Engineer: The target is mitochondrial acyl-CoA synthetase family member 2 from Ecdysozoa.

Target sequence: MNEYGAVKIVGRIKDMIIRGGENIYPLEVENFLNTHPSVLEVHICGVPDKRMGEEACAWICLKEDAELTEEEVKEFCKGKISHYKIPRYVMFVKEFPKTQSGKIKKIEMTKIASEKLKL

Starting minibinder sequence: DRIEELELMKKISKQFFEKAIYFLIAFLNYDDEDDKEEKQEYYLLYIKYYILFINMNKNIKEFLNQ

In silico complex, binder last:
């Protein structure tokens, strides 16, 4: 185990999503999705799911004048990350809920996404 | 099959309970008076996982009544 893993594990535990008994660490999926040329910023939250317990919901802000569909996002992930890590829901947004210090409020993201997706 | 689905539900319920307890302990042990936002986040995570645990137990009960 490298020293960088220990720091990431502590921060990622707070954000961890349990989907069908599998652990999803949003940072891993966020880092992967940030490699997409159309993606400006991405943050992933958990939303409730009756069968799986939780599902992953990706909040994606696209670069200026970029176009991207939910299906294209999922196809970009396919075969490159494990199937259970591919976000079930994708929301295209212009902003994210943040603290005054600029930290992402993932619990608020879950609340907003759950209401919008009627979960 | 029905047995596999029930066992998965039980596994998920157990995982949610364990996370709820983890964050409750983190909240109770958090003593940085200058970072009340972080302390509150641990409490909210405890509440989140406790609700997920309760809801999964309701799903298990509903499944057993089918």
């Amino acid at each position: 185990m490298n020293e960088y893993g220990a720091v990431k594990i502590v921060g990622r535990i707070k954000d961890m999503i349990i989907r069908g008994g599998e652990n999803i660490y949003p940072l891993e999926v966020e880092n992967f999705l940030n490699t997409h040329p159309s993606v400006l910023e991405v943050h992933i939250c958990g939303v409730p799911d009756k069968r799986m317990g939780e599902e992953a919901c990706a909040w994606i802000c696209l670069k200026e004048d970029a176009e991207l569909t939910e299906e294209e996002v999922k196809e970009f992930c396919k075969g490159k990350i494990s199937h259970y890590k591919i976000p079930r829901y994708v929301m295209f947004v212009k902003e994210f809920p943040k603290t005054q210090s600029g930290k992402i409020k993932k619990i608020e993201m879950t609340k907003i996404a759950s209401e919008k997706l009627k979960l | 099959d029905r047995i596999e689905e029930l066992e998965l539900m039980k596994k998920i319920s157990k995982q949610f309970f364990e996370k709820a307890i983890y964050f409750l302990i983190a909240f109770l042990n958090y003593d940085d008076e200058d970072d009340k936002e972080e302390k509150q986040e641990y409490y909210l995570l405890y509440i989140k996982y406790y609700i997920l645990f309760i809801n999964m137990n309701k799903n298990i009960k509903e499944f057993l009544n089918q």

Analyst: All structures and binding effects here come from computation, not measurement.

Engineer: In the binder's first helix, F16 rests against the target's I18, G53 and E54. What does F16N do?

Analyst: Computed binding goes down sharply, and the mutant cannot be placed reliably on the target. A small polar side chain probably cannot replace the ring's broad nonpolar surface.

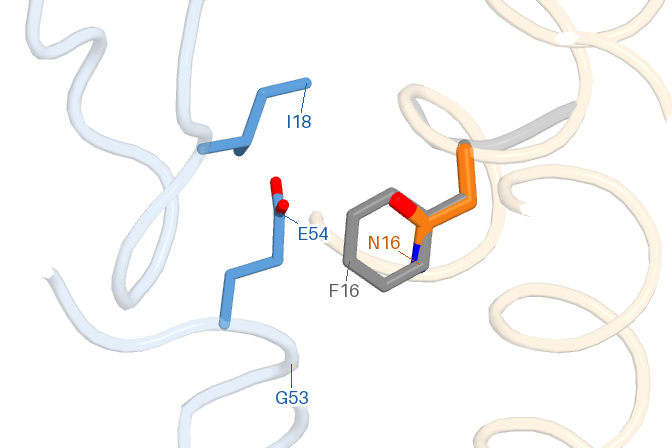
F16N beside target I18, G53 and E54, with the old side chain gray, the new one orange and target residues blue. In every panel, a dashed line is a polar contact in that particular model; only those that persist from model to model count as bonds in the text.

Engineer: Binder E7, on the same helix, has no consistent target contact. What about E7K?

Analyst: It is predicted to be harmless, without improving anything. Lysine finds no steady partner either, which may explain why reversing the charge matters little.

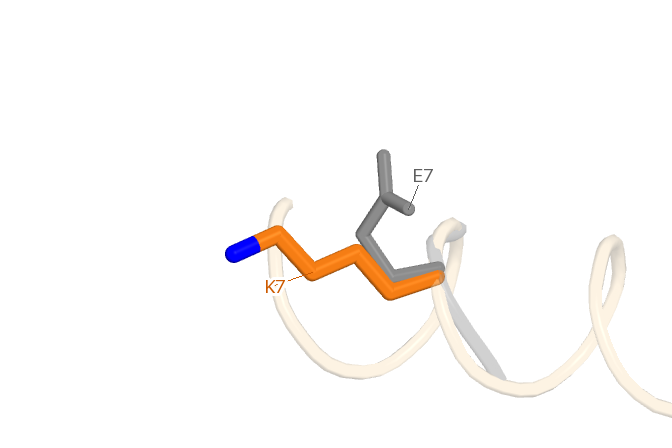
E7K, with no target residue near enough to show.

Engineer: And F16R, replacing the ring that meets target I18, G53 and E54?

Analyst: The calculation strongly disfavors it. Arginine only grazes target I18, and binder contacts with target R51, M52 and I107 are lost despite gains at G21 and N23. This position seems to need hydrophobic packing.

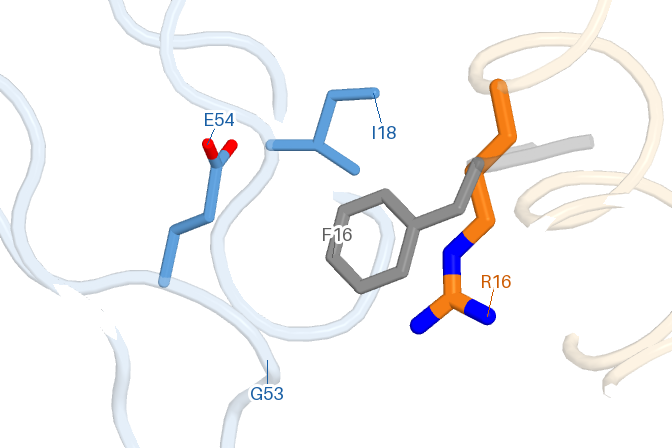
F16R with target I18, G53 and E54.

Engineer: In the binder's second helix, M56 brushes target K50, R51 and G53. How does M56Q fare?

Analyst: The modelled interaction gets weaker. Glutamine brushes only target K50. Although new polar contacts appear elsewhere, binder E5 and I12 lose target R51 and M52, so methionine may help seat this loop.

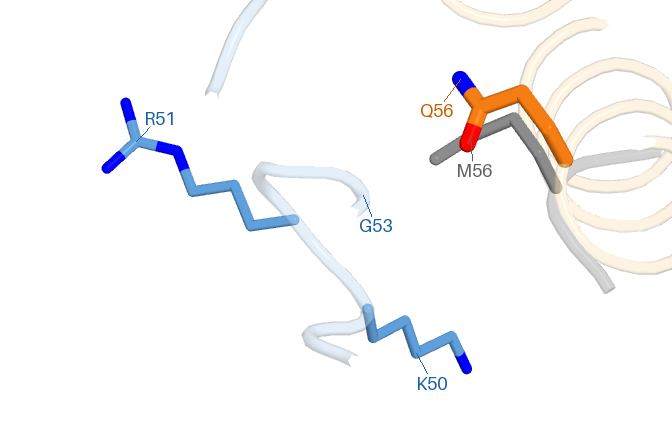
M56Q near target K50, R51 and G53.

Engineer: Binder I12, in the first helix, lies against target G20 and M52. What happens with I12W?

Analyst: It is a far poorer predicted binder, with no dependable bound arrangement. Tryptophan is probably too bulky for the space between these target loops.

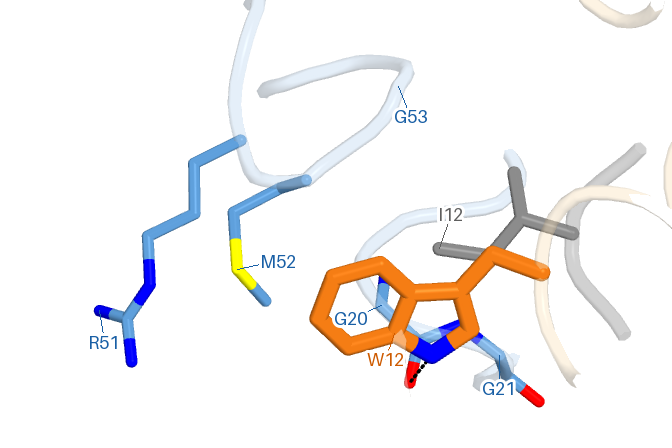
I12W among target G20, G21, R51, M52 and G53.

Engineer: Further along, binder K19 contacts target M16 and I18. What about K19Y?

Analyst: Computed binding goes down. Tyrosine keeps both contacts and adds target I13, so the contacts alone don't explain the decline.

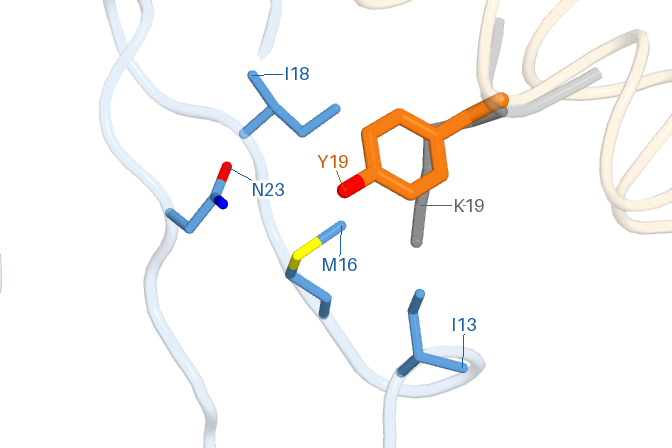
K19Y with target I13, M16, I18 and N23.

Engineer: Binder N59, in the second helix, leans on target K50 and hydrogen-bonds to its backbone. How does N59W compare?

Analyst: It is predicted to be harmful. Tryptophan still touches target K50 but loses the hydrogen bond, which bulk apparently cannot replace.

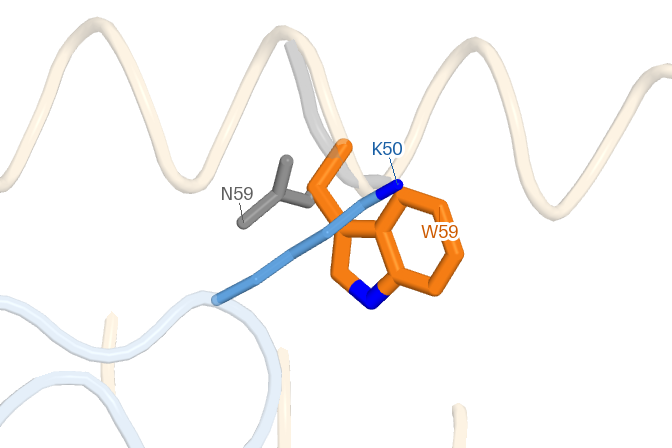
N59W beside target K50.

Engineer: Binder Q15, in the first helix, touches target I18 and G21 and hydrogen-bonds to the G21 backbone. What does Q15F do?

Analyst: The modelled interaction gets much weaker. Phenylalanine touches both residues, but its side chain cannot make the bond. That loss or the ring's rigid shape could be responsible.

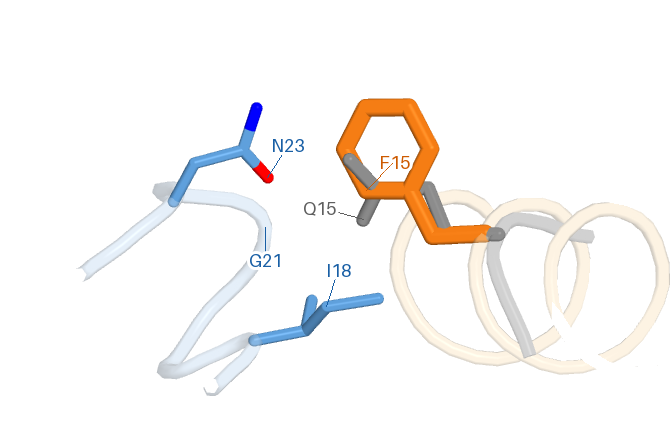
Q15F with target I18, G21 and N23.

Engineer: In the second helix, binder E41 lies along target K14 and forms a salt bridge with it. And E41R?

Analyst: Computed binding goes down steeply. Arginine still touches target K14 and pairs with target D15, but loses the original bridge and approaches the positive target R12. This patch seems to prefer an acidic partner.

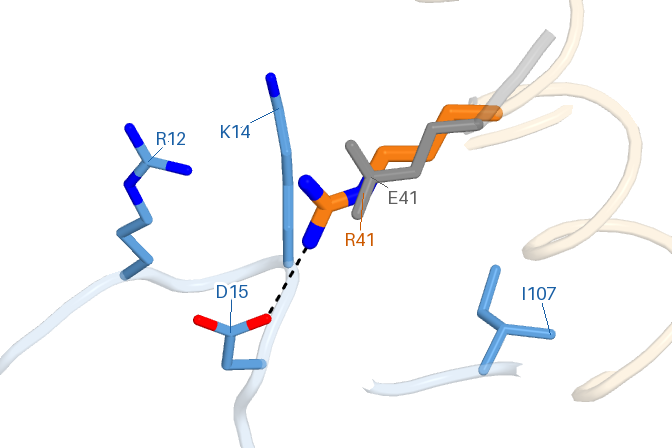
E41R among target R12, K14, D15 and I107.

Engineer: Returning to binder N59 and its bond to the target's K50 backbone, what about N59L?

Analyst: It is strongly disfavored by the calculation. Leucine touches target K50 without the hydrogen bond, and binder E62 loses its salt bridge there, while binder E41 gains target I107. Similar size seems insufficient without the amide.

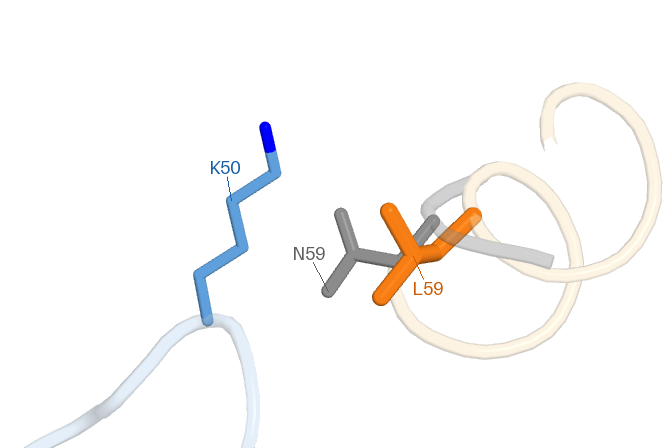
N59L next to target K50.

Engineer: Binder E37, early in the second helix, only skims target T99. How does E37D fare?

Analyst: Computed binding is about unchanged. The shorter aspartate makes no persistent contact, suggesting that the original touch contributes little.

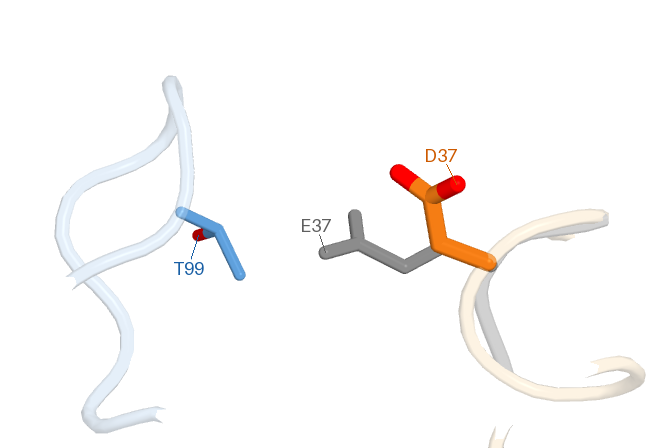
E37D near target T99.

Engineer: Binder L52, within that helix, sits against target E54. What happens with L52P?

Analyst: It is predicted to be very harmful. Proline has no steady target contact, binder K48 loses its bridge to target E54, and packing against target I107 and K50 thins. Binder K19 gains a bond to the target's M16 backbone, but proline probably distorts the helix.

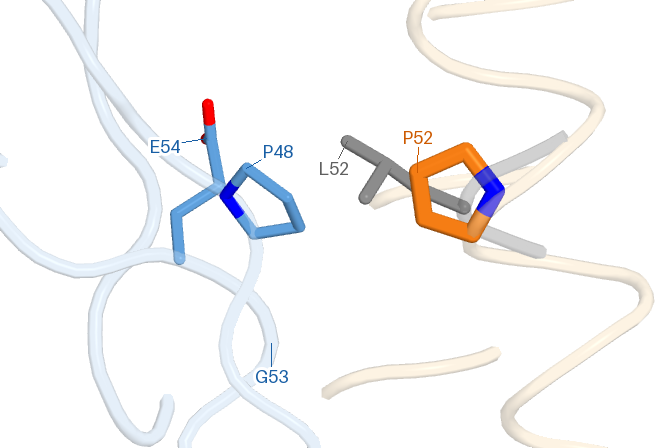
L52P with target P48, G53 and E54.

Engineer: What about Q15H, where the binder's glutamine meets target I18 and bonds to the G21 backbone?

Analyst: This mutant is a much poorer predicted binder. Histidine retains both the packing and the hydrogen bond, so the contacts don't account for it. Perhaps rings fit badly here.

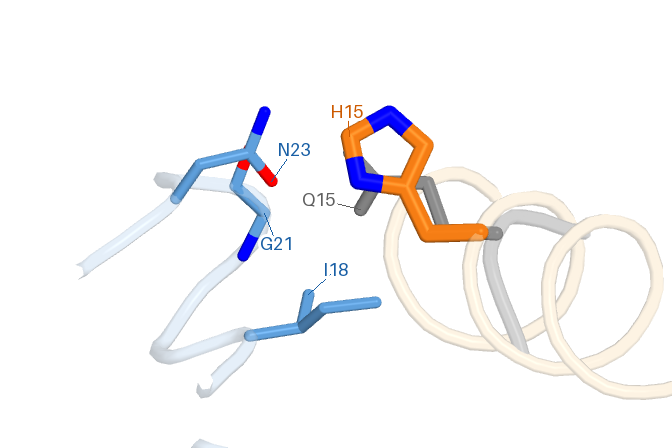
Q15H beside target I18, G21 and N23.

Engineer: And K19Q, replacing the first-helix lysine against target M16 and I18?

Analyst: Computed binding goes up, so this mutant replaces the starting sequence as the best design so far. Glutamine only grazes target I13, M16 and I18, and binder Y22 loses target I13, so contacts don't explain the gain. A modest, uncharged side chain may suit this nonpolar patch better than charged lysine or bulky tyrosine.

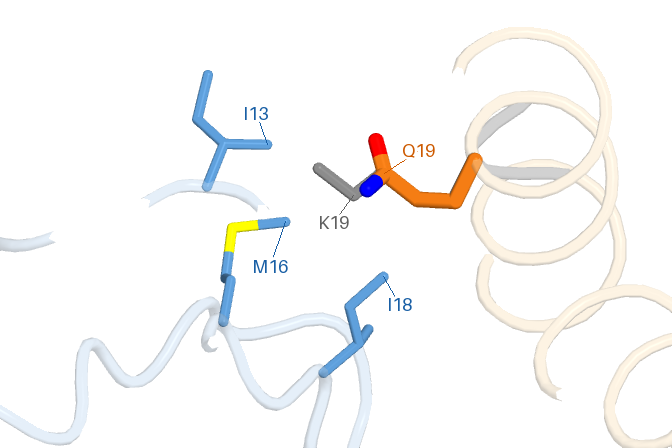
K19Q with target I13, M16 and I18.

Engineer: With K19Q carried forward, what does N59Q do where the binder bonds to the target's K50 backbone?

Analyst: The modelled interaction gets weaker. Glutamine scarcely reaches target K50, and both the hydrogen bond and binder E62's salt bridge disappear. The extra carbon probably misplaces the amide.

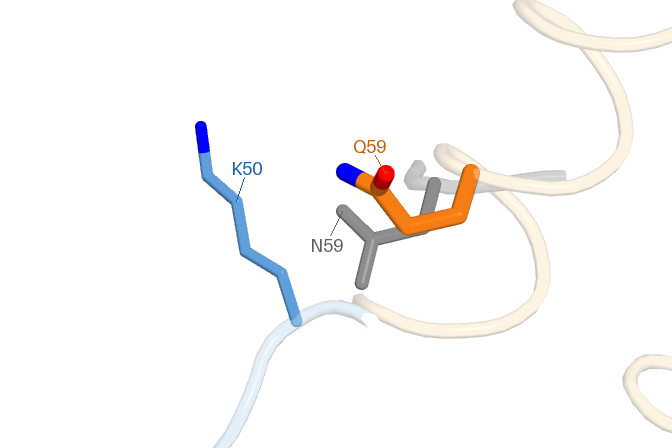
N59Q near target K50.

Engineer: How about I12L, at the binder's contact with target G20 and M52?

Analyst: It is predicted to be harmless, and the best design so far stays unchanged. Leucine keeps both contacts, though binder E5 loses target R51 and binder F16 loses target E54. A similarly sized hydrophobic residue seems adequate.

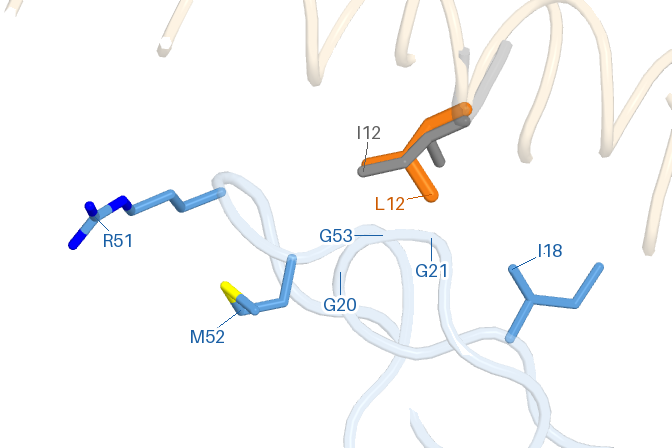
I12L with target residues including G20 and M52.

Engineer: Binder K48, in the second helix, forms a salt bridge with target E54. What does K48Y do?

Analyst: The calculation favors it, and it joins K19Q in the best design so far. Tyrosine hydrogen-bonds to target E54 and rests against it, along with target P48, I107 and T110. Binder Y49 also bonds to E54, and binder Q19 and Y22 settle against target I18 and I13, while contacts with target R51 and M52 drop away. The ring probably helps by adding packing while keeping a polar link.

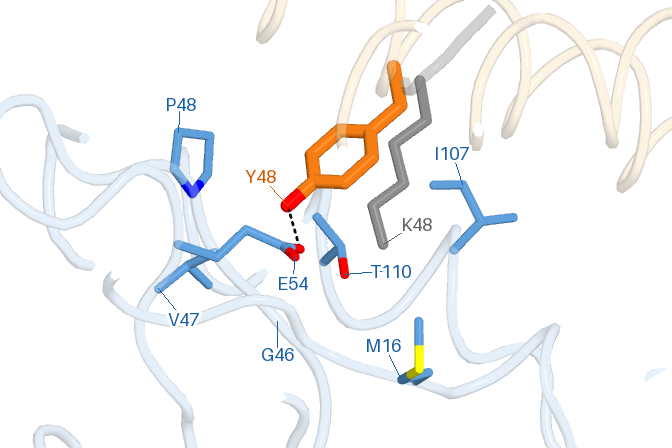
K48Y with target residues including P48, E54, I107 and T110.

Engineer: On that design, what about Q15K, at the glutamine touching target I18 and bonded to G21?

Analyst: Computed binding stays about level, so the substitution is not kept. Lysine preserves the packing and backbone bond. Binder K11 gains a salt bridge to target E22 and packing grows at target G20 and M52, while binder Y48 loses target I107. A flexible hydrogen-bond donor appears sufficient.

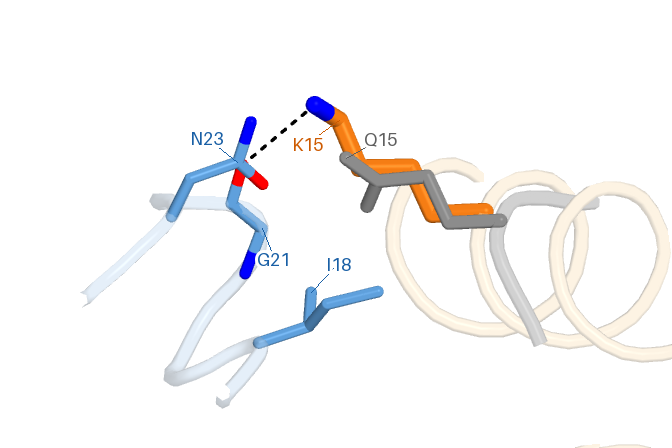
Q15K beside target I18, G21 and N23.

Engineer: Which design is best overall?

Analyst: K19Q/K48Y, a far better predicted binder than the start, with a confidently modelled interface.

Its sequence: DRIEELELMKKISKQFFEQAIYFLIAFLNYDDEDDKEEKQEYYLLYIYYYILFINMNKNIKEFLNQ

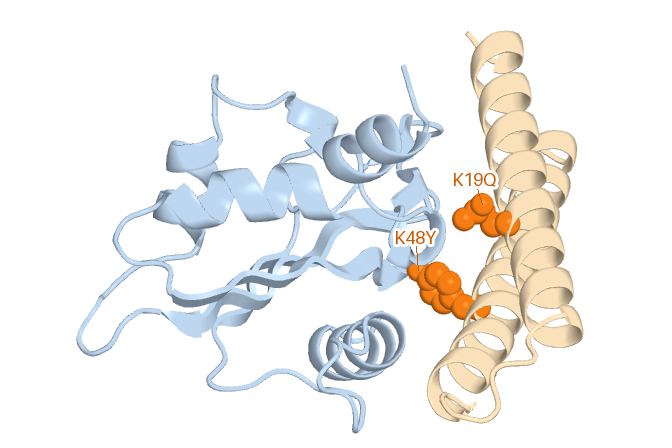
The final complex, with the target pale blue, the binder pale orange and the K19Q/K48Y side chains as orange spheres.

Engineer: What does this target want from a binder?

Analyst: On the binder's first helix, the predictions favor phenylalanine at 16 against target I18, G53 and E54, and isoleucine or leucine at 12 by target G20. They prefer a flexible donor at 15 for the target's G21 backbone, and glutamine over lysine or tyrosine at 19.

On the second helix, they favor glutamate at 41 facing target K14, tyrosine at 48 and leucine at 52 around target P48 and E54, methionine at 56, and asparagine at 59 for the target's K50 backbone. Binder E38, L45, Y49 and E62 also make modelled contacts, though no substitution tests them.

The predictions disfavor polar or charged replacements at binder position 16, rings at 12, 15 and 19, positive charge at 41, proline at 52, and losing the hydrogen bond at 59.